# Nanobody edits against a DUF3077 domain-containing protein

The target is a DUF3077 domain-containing protein from Gammaproteobacteria: MKKIVPDPPDSFPIPYISIIADLSLEDAKAHAAALMDSLSGTIELYLSTGAEDQRNVLLDNMGILTELLRALFGHMSTLERVHE

Starting nanobody (numbered sequentially, like the target): EVQLVESGGGVVQPGRSLRLSCAASGFTISDSTMHWVRQAPGKGLEWIGNIFIMGLTFYNPSLKSLVTISRDDSTNTLYLQMNSLRAEDTAIYYCARQLGPDMDPSSLYWGKGTLVTVSS

The two are predicted to dock like this:
Amino acid sequence: MKKIVPDPPDSFPIPYISIIADLSLEDAKAHAAALMDSLSGTIELYLSTGAEDQRNVLLDNMGILTELLRALFGHMSTLERVHE
Amino acid sequence: EVQLVESGGGVVQPGRSLRLSCAASGFTISDSTMHWVRQAPGKGLEWIGNIFIMGLTFYNPSLKSLVTISRDDSTNTLYLQMNSLRAEDTAIYYCARQLGPDMDPSSLYWGKGTLVTVSS
Repeated sequence: MKKIVPDPPDSFPIPYISIIADLSLEDAKAHAAALMDSLSGTIELYLSTGAEDQRNVLLDNMGILTELLRALFGHMSTLERVHE
Repeated sequence: EVQLVESGGGVVQPGRSLRLSCAASGFTISDSTMHWVRQAPGKGLEWIGNIFIMGLTFYNPSLKSLVTISRDDSTNTLYLQMNSLRAEDTAIYYCARQLGPDMDPSSLYWGKGTLVTVSS
């Protein structure tokens, strides 16, 4: 696999933490619902897919969605504590 | 062989709209999480947004109202629609395929980029 990467930065973290940190409680709940729907659909596709390389990509995607959901629920817990 | 080829860049006046394309080969575009990322001259990479396998999109909050990501499975192509373009949107725009849960740039497969210049 060949990779073409722009010259500068030493690292480029995708800013999920910073995106999540800016969400209100209401927006965080909406994103959590959407992520759960996406995870559910990804699982359904995984169960119906026979090609091994496709199944591996779907598993990796489930990992991403799960990590986002964990971060999002942690943020919502923080917001609820600050609420009083 | 996996390839990503961006196109649609060029010189455009402020306030106009532009749609970028990312043609994928060697894999089915809807089987991977795909990202758009840009790099302005002399700046670091800025994540624009992504589209997950099932179609859910996430966007950088600072750009959310100005951009839309979509894909067309029949042409195996990812799109970035940009509206109300400003001089600060001048950048090289890349599409990138996410191969696993790691979000480090070296873990993504990148296209060659397409230059967008917003100039009055």

Every structure here is a prediction, and every statement about binding is drawn from those models rather than from measurement.

## Design 1: His35Tyr

His35Tyr enlarges a CDR1 residue that only grazes target Ile14 and Tyr16. The edit is expected to reduce affinity, so the starting design stays. No reliable binding pose emerges, which leaves the cause uncertain, though tyrosine may be too large for the space.

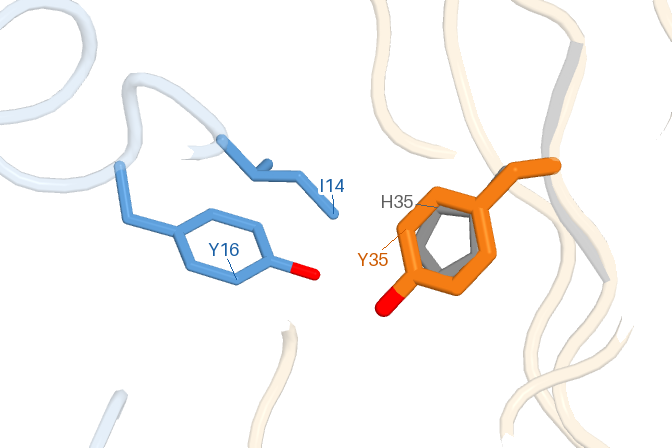
His35Tyr laid onto the earlier pose, with the old side chain gray, the new one orange and target Ile14 and Tyr16 blue. The close-ups each come from a single predicted structure, whose polar contacts are dashed; only those that persist from model to model count as bonds in the text.

## Design 2: Ser32Tyr and Asp104Ser

Ser32Tyr in CDR1 and Asp104Ser in CDR3 replace residues with no consistent target contact. Together they are expected to enhance affinity, and both are carried forward. Tyr32 packs against target Val57, while Ser104 still lacks a steady partner. Elsewhere, the binder's Asp31 backbone hydrogen-bonds to target Asn61, and its Phe58 reaches target Leu68. Covering valine with an aromatic ring plausibly helps, although neither edit is tested alone.

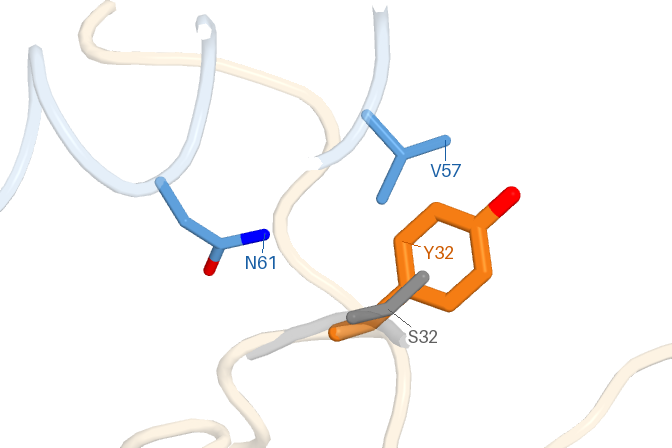
Ser32Tyr with target Val57 and Asn61.

## Design 3: Tyr32Trp

Tyr32Trp enlarges the CDR1 ring that rests on target Val57. Enhanced affinity is expected, making this the best design so far. Trp32 spans target Gln54 and Val57, and the pose shifts. Binder Asp31 gives up hydrogen bonds to target Gln54 and Asn61 and meets target Leu45. The broader indole probably covers this helical surface well enough to outweigh the lost bonds.

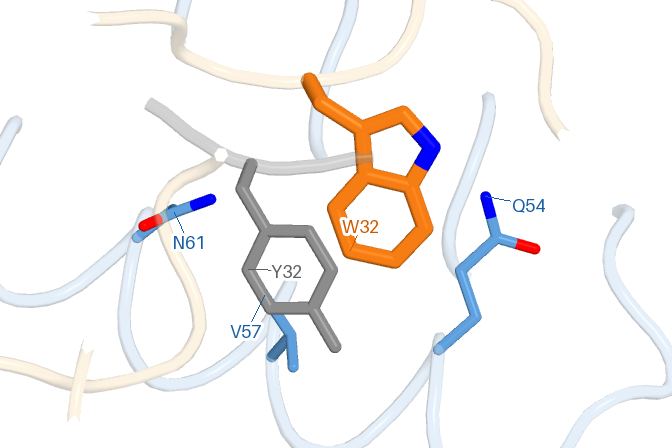
Tyr32Trp with target Gln54, Val57 and Asn61.

## Design 4: Pro105Tyr

Pro105Tyr replaces a CDR3 proline lying against target Pro8. It is expected to reduce affinity greatly and is dropped. Tyr105 contacts target Phe12 and Ile14 and forms a backbone hydrogen bond with the former. However, the pose moves, separating binder Trp32 from target Gln54 and binder Trp47 from target Phe12. Proline's rigidity may hold a loop shape that the wider interface needs.

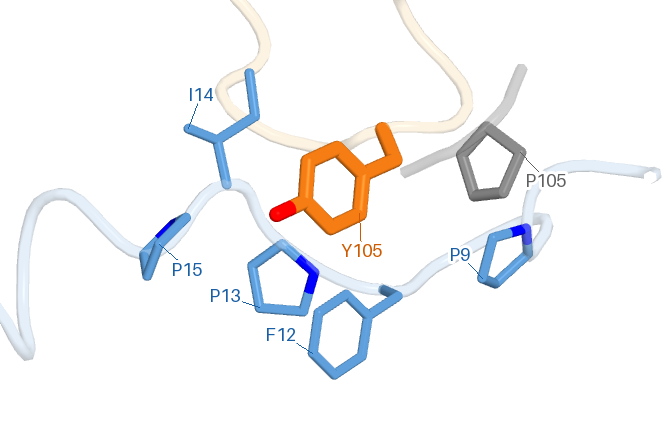
Pro105Tyr with target Pro9, Phe12 and Ile14, the old binder laid onto the new pose.

## Design 5: Ile53Pro

Ile53Pro alters a CDR2 residue that touches target Thr42 and hydrogen-bonds through its backbone to target Ser38. Reduced affinity is expected, so isoleucine stays. Pro53 makes neither contact and merely brushes target Asn61. Its compact ring probably cannot match isoleucine's reach along the helix.

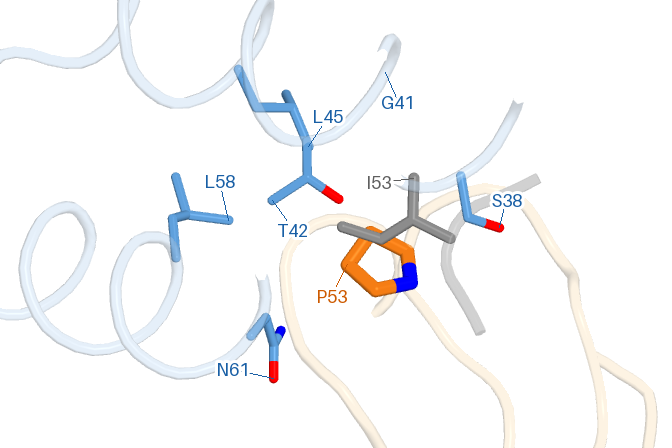
Ile53Pro with target Ser38, Gly41, Thr42 and Asn61.

## Design 6: Met54Phe and Pro105Tyr

Met54Phe changes a CDR2 residue lying on target Asp37 and Ser38, and Pro105Tyr changes the CDR3 partner of target Pro8. The pair is expected to reduce affinity and is not kept. Phe54 sits over target Gly41 and Thr42. Tyr105 again engages target Phe12 and Ile14, while binder Trp32 loses target Gln54. The predicted penalty is milder than for Pro105Tyr alone, so phenylalanine may partly compensate in this setting.

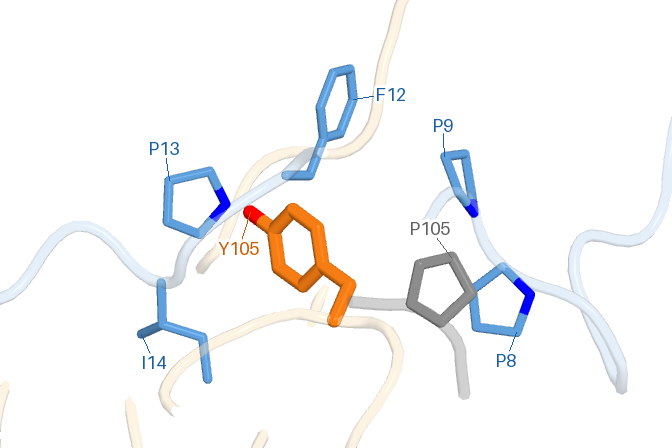
Pro105Tyr with target Pro8, Phe12 and Ile14, the old binder laid onto the new pose.

## Design 7: Met103Leu and Pro105Tyr

Met103Leu and Pro105Tyr both fall in CDR3, where methionine touches target Phe12 and Ile14 and proline touches target Pro8. A large reduction in affinity is expected, and both are discarded. Leu103 meets target Tyr16 and forms a backbone hydrogen bond with target Ile14, while Tyr105 covers target Phe12 through Ile14. Binder Leu45 loses target Phe12, and binder Trp32 loses target Gln54. The rearranged loop seems to gain contacts at the expense of established ones.

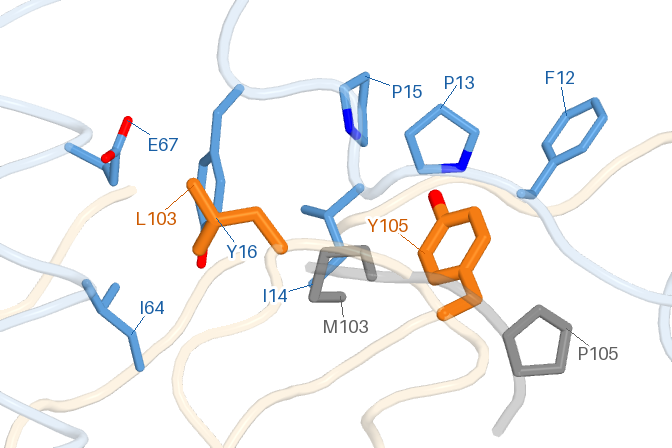
Met103Leu and Pro105Tyr with target Phe12, Ile14 and Tyr16, the old binder laid onto the new pose.

## Design 8: Asp31Ile and Pro105Tyr

Asp31Ile removes a CDR1 charge beside target Leu45, while Pro105Tyr replaces the CDR3 ring on target Pro8. This design is expected to reduce affinity sharply, so neither edit stays. Ile31 contacts target Gln54, which binder Trp32 releases. Tyr105 engages target Phe12 and Ile14, and the binder's Leu45 and Trp47 both lose that phenylalanine. The resemblance to Pro105Tyr alone suggests that isoleucine does not repair the disturbance.

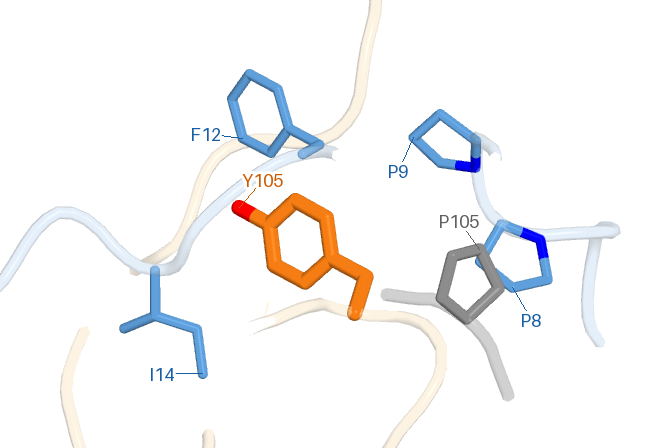
Pro105Tyr with target Pro8, Pro9, Phe12 and Ile14, the old binder laid onto the new pose.

## Design 9: Gly100Tyr and Tyr109Trp

Gly100Tyr and Tyr109Trp add bulk to CDR3, where glycine skims target Asp60 and tyrosine rests on target Lys3. The combination is expected to reduce affinity and is set aside. Tyr100 packs against target Asp60, Trp109 keeps the lysine contact, and binder Pro101 gains target Ile64. These contacts do not explain the result.

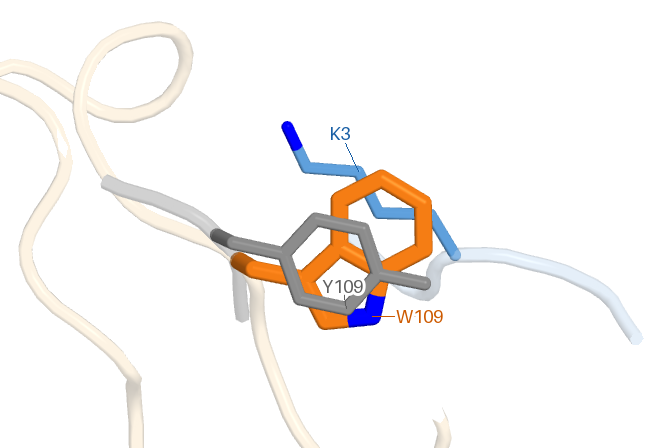
Tyr109Trp with target Lys3.

## Design 10: Asp31Gly and Thr33Val

Asp31Gly and Thr33Val edit CDR1, where aspartate touches target Leu45 and threonine lightly meets target Asn61. They are expected to enhance affinity, and this becomes the best design so far. The Gly31 backbone hydrogen-bonds to target Gln54, while Val33 remains in slight contact with the asparagine. Binder Ile53 gains target Gly41, binder Tyr94 gains target Val5, and binder Met103 forms a backbone hydrogen bond with target Phe12. Glycine's flexibility may help the loop settle, but its share cannot be separated from valine's.

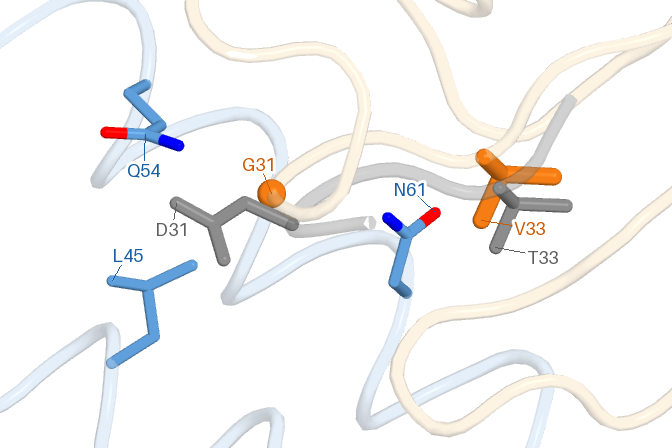
Asp31Gly and Thr33Val with target Leu45, Gln54 and Asn61.

## Design 11: Phe58Ile and Gln98Asn

Phe58Ile removes a CDR2 ring set among target Tyr16, Ile19 and Leu68, and Gln98Asn shortens a CDR3 side chain hydrogen-bonded to target Asn61. Greatly reduced affinity is expected, and both are rejected. Ile58 only brushes target Leu35 and Leu68, Asn98 lacks the bond, and the pose shifts. Both replacements are probably too short to reach the former partners.

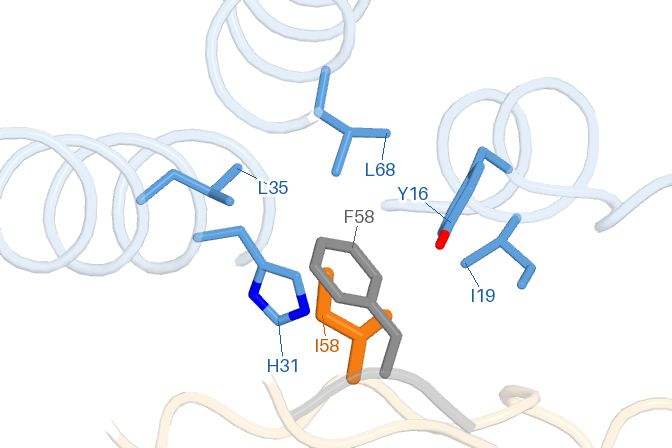
Phe58Ile with target Tyr16, Ile19, Leu35 and Leu68.

## Design 12: Trp32Ser and Met103Pro

Trp32Ser removes the CDR1 indole covering target Gln54 and Val57. Met103Pro replaces a CDR3 residue that touches target Phe12 and Ile14 and bonds to the phenylalanine's backbone. The edits are expected to reduce affinity substantially and are dropped. Ser32 has no lasting contact, and Pro103 retains only target Ile14. Lost nonpolar coverage at either site could be responsible, and proline may also distort the loop.

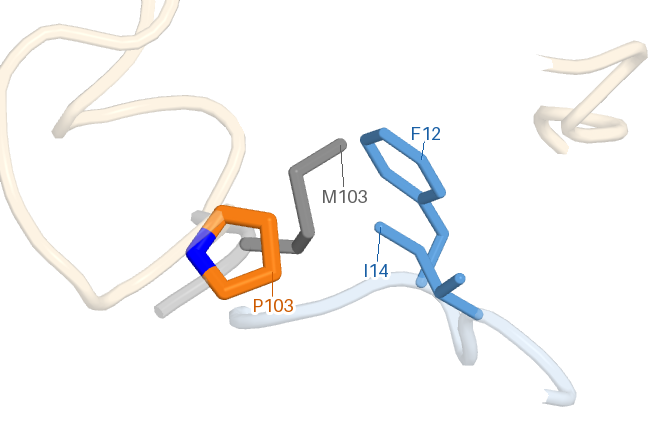
Met103Pro with target Phe12 and Ile14.

## Design 13: Phe58Leu and Met103Leu

Phe58Leu changes the CDR2 contact with target Tyr16, Ile19 and Leu68, and Met103Leu changes the CDR3 contact with target Phe12 and Ile14. A steep reduction in affinity is expected, so the best design so far stands. In a shifted pose, Leu58 makes only glancing contacts and Leu103 moves to target Ile64. Hydrophobicity alone appears insufficient, as branched leucine copies neither a flat ring nor a long, flexible methionine.

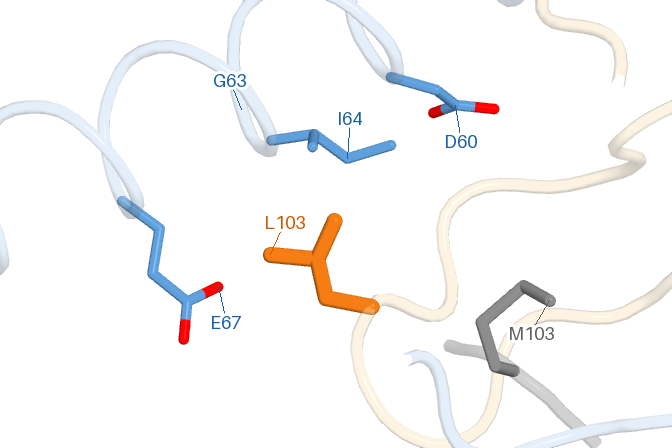
Met103Leu with target Asp60, Ile64 and Glu67, the old binder laid onto the new pose.

## Design 14: Met54His and Gly100Tyr

Met54His replaces a CDR2 side chain stretched over target Asp37, Ser38 and Gly41, while Gly100Tyr enlarges the CDR3 residue grazing target Asp60. The pair is expected to reduce affinity greatly and is discarded. His54 keeps only target Ser38, and Tyr100 finds no stable partner. Polar histidine may cover the helix less well, though Gly100Tyr, shared with design 9, could also contribute.

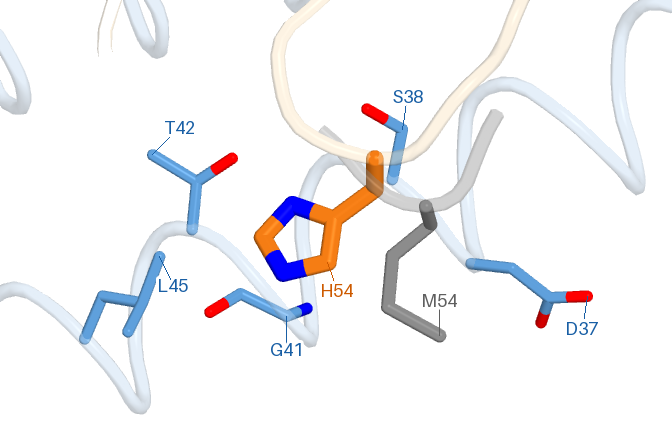
Met54His with target Asp37, Ser38 and Gly41.

## Design 15: Ser104Gly

Ser104Gly trims a CDR3 residue in faint contact with target Asp10, Ser11 and Phe12. Affinity is expected to stay about the same, and serine is retained. Gly104 forms a backbone hydrogen bond with target Asp10, while the one between binder Met103 and target Phe12 disappears. Gains and losses seem to cancel.

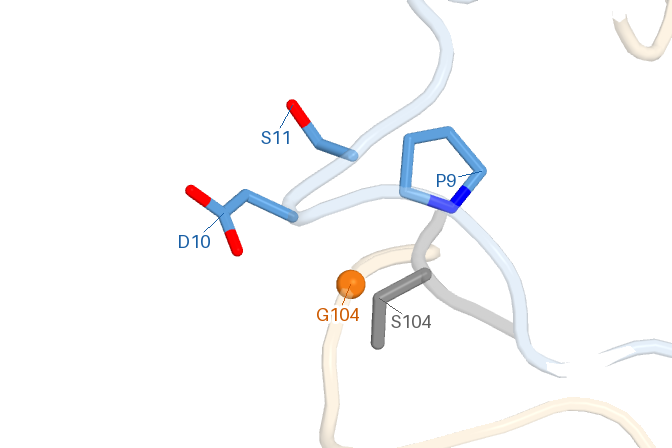
Ser104Gly with target Pro9, Asp10 and Ser11.

## Design 16: Ile53Pro and Met103Leu

Ile53Pro alters the CDR2 residue that bonds to target Ser38 and covers target Gly41 and Thr42. Met103Leu alters the CDR3 partner of target Phe12 and Ile14. Together they are expected to reduce affinity, and neither is kept. Pro53 preserves the backbone hydrogen bond this time, but as in design 5 it misses the threonine. Leu103 turns to target Tyr16, Ile64, Glu67 and Leu68. Losing the original packing at either site is a plausible cause.

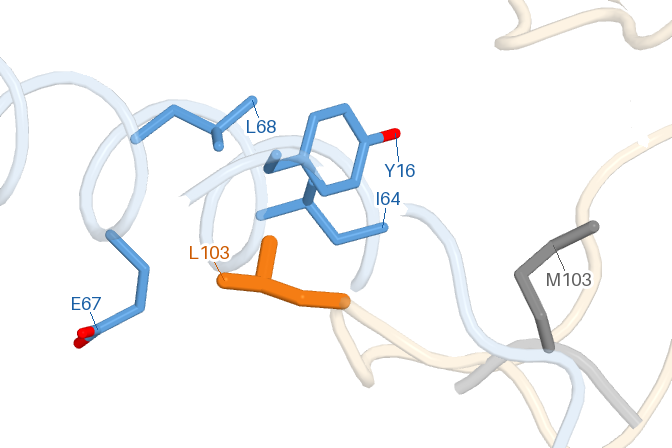
Met103Leu with target Tyr16, Ile64, Glu67 and Leu68, the old binder laid onto the new pose.

## Design 17: Tyr59Leu

Tyr59Leu replaces a CDR2 ring that scarcely reaches target Ile19. The edit is expected to enhance affinity and is carried forward. Leu59 touches that isoleucine just as lightly, but neighbouring binder Phe58 gains target Leu35. The benefit may therefore be indirect, arising from better seating of the adjacent ring.

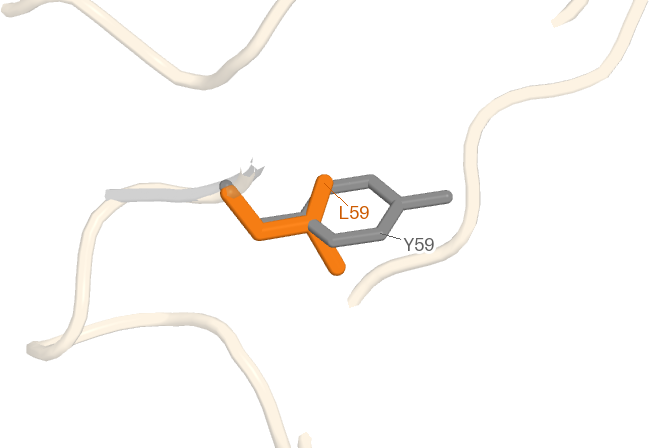
Tyr59Leu, with no target residue close enough to be drawn.

## The final design

The best design overall carries Asp31Gly, Ser32Trp, Thr33Val, Tyr59Leu and Asp104Ser. Together these edits are expected to enhance affinity greatly over the start, and the interface is predicted with confidence.

Final sequence: EVQLVESGGGVVQPGRSLRLSCAASGFTISGWVMHWVRQAPGKGLEWIGNIFIMGLTFLNPSLKSLVTISRDDSTNTLYLQMNSLRAEDTAIYYCARQLGPDMSPSSLYWGKGTLVTVSS

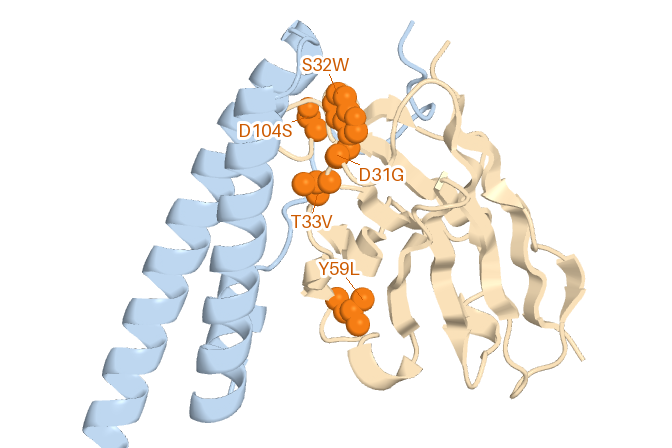
The final complex, with the target pale blue, the binder pale orange and side chains that differ from the start as orange spheres.

## What this target wants from a binder

The predictions favor nonpolar coverage of the target's N-terminal loop, especially Pro8, Phe12 and Ile14. The binder supplies it through framework Val37, Leu45, Trp47 and Trp110, together with a flexible Met103 and a rigid Pro105 in CDR3.

Against the target's helices, the models favor binder aromatics: Trp32 over target Gln54 and Val57, and Phe58 among target Tyr16, Ile19, Leu35 and Leu68. Binder Phe52, never edited, covers target Tyr16, Ile64 and Leu65, while nonpolar Ile53 and Met54 lie along the target's Asp37 to Thr42 stretch. Hydrogen bonds join binder Gly31, Asn50, Ile53 and Gln98 to target Gln54, Tyr16, Ser38 and Asn61, respectively. Leucine is preferred to tyrosine at binder position 59, and Gly31 with Val33 is favored as a pair.

The predictions argue against tyrosine at binder positions 35 and 105 and proline at 53. They also disfavor replacing Phe58 or Met103 and placing tyrosine at 100, although that evidence comes only from paired edits. In these models, a new local contact is a poor trade if it displaces the packing already in place.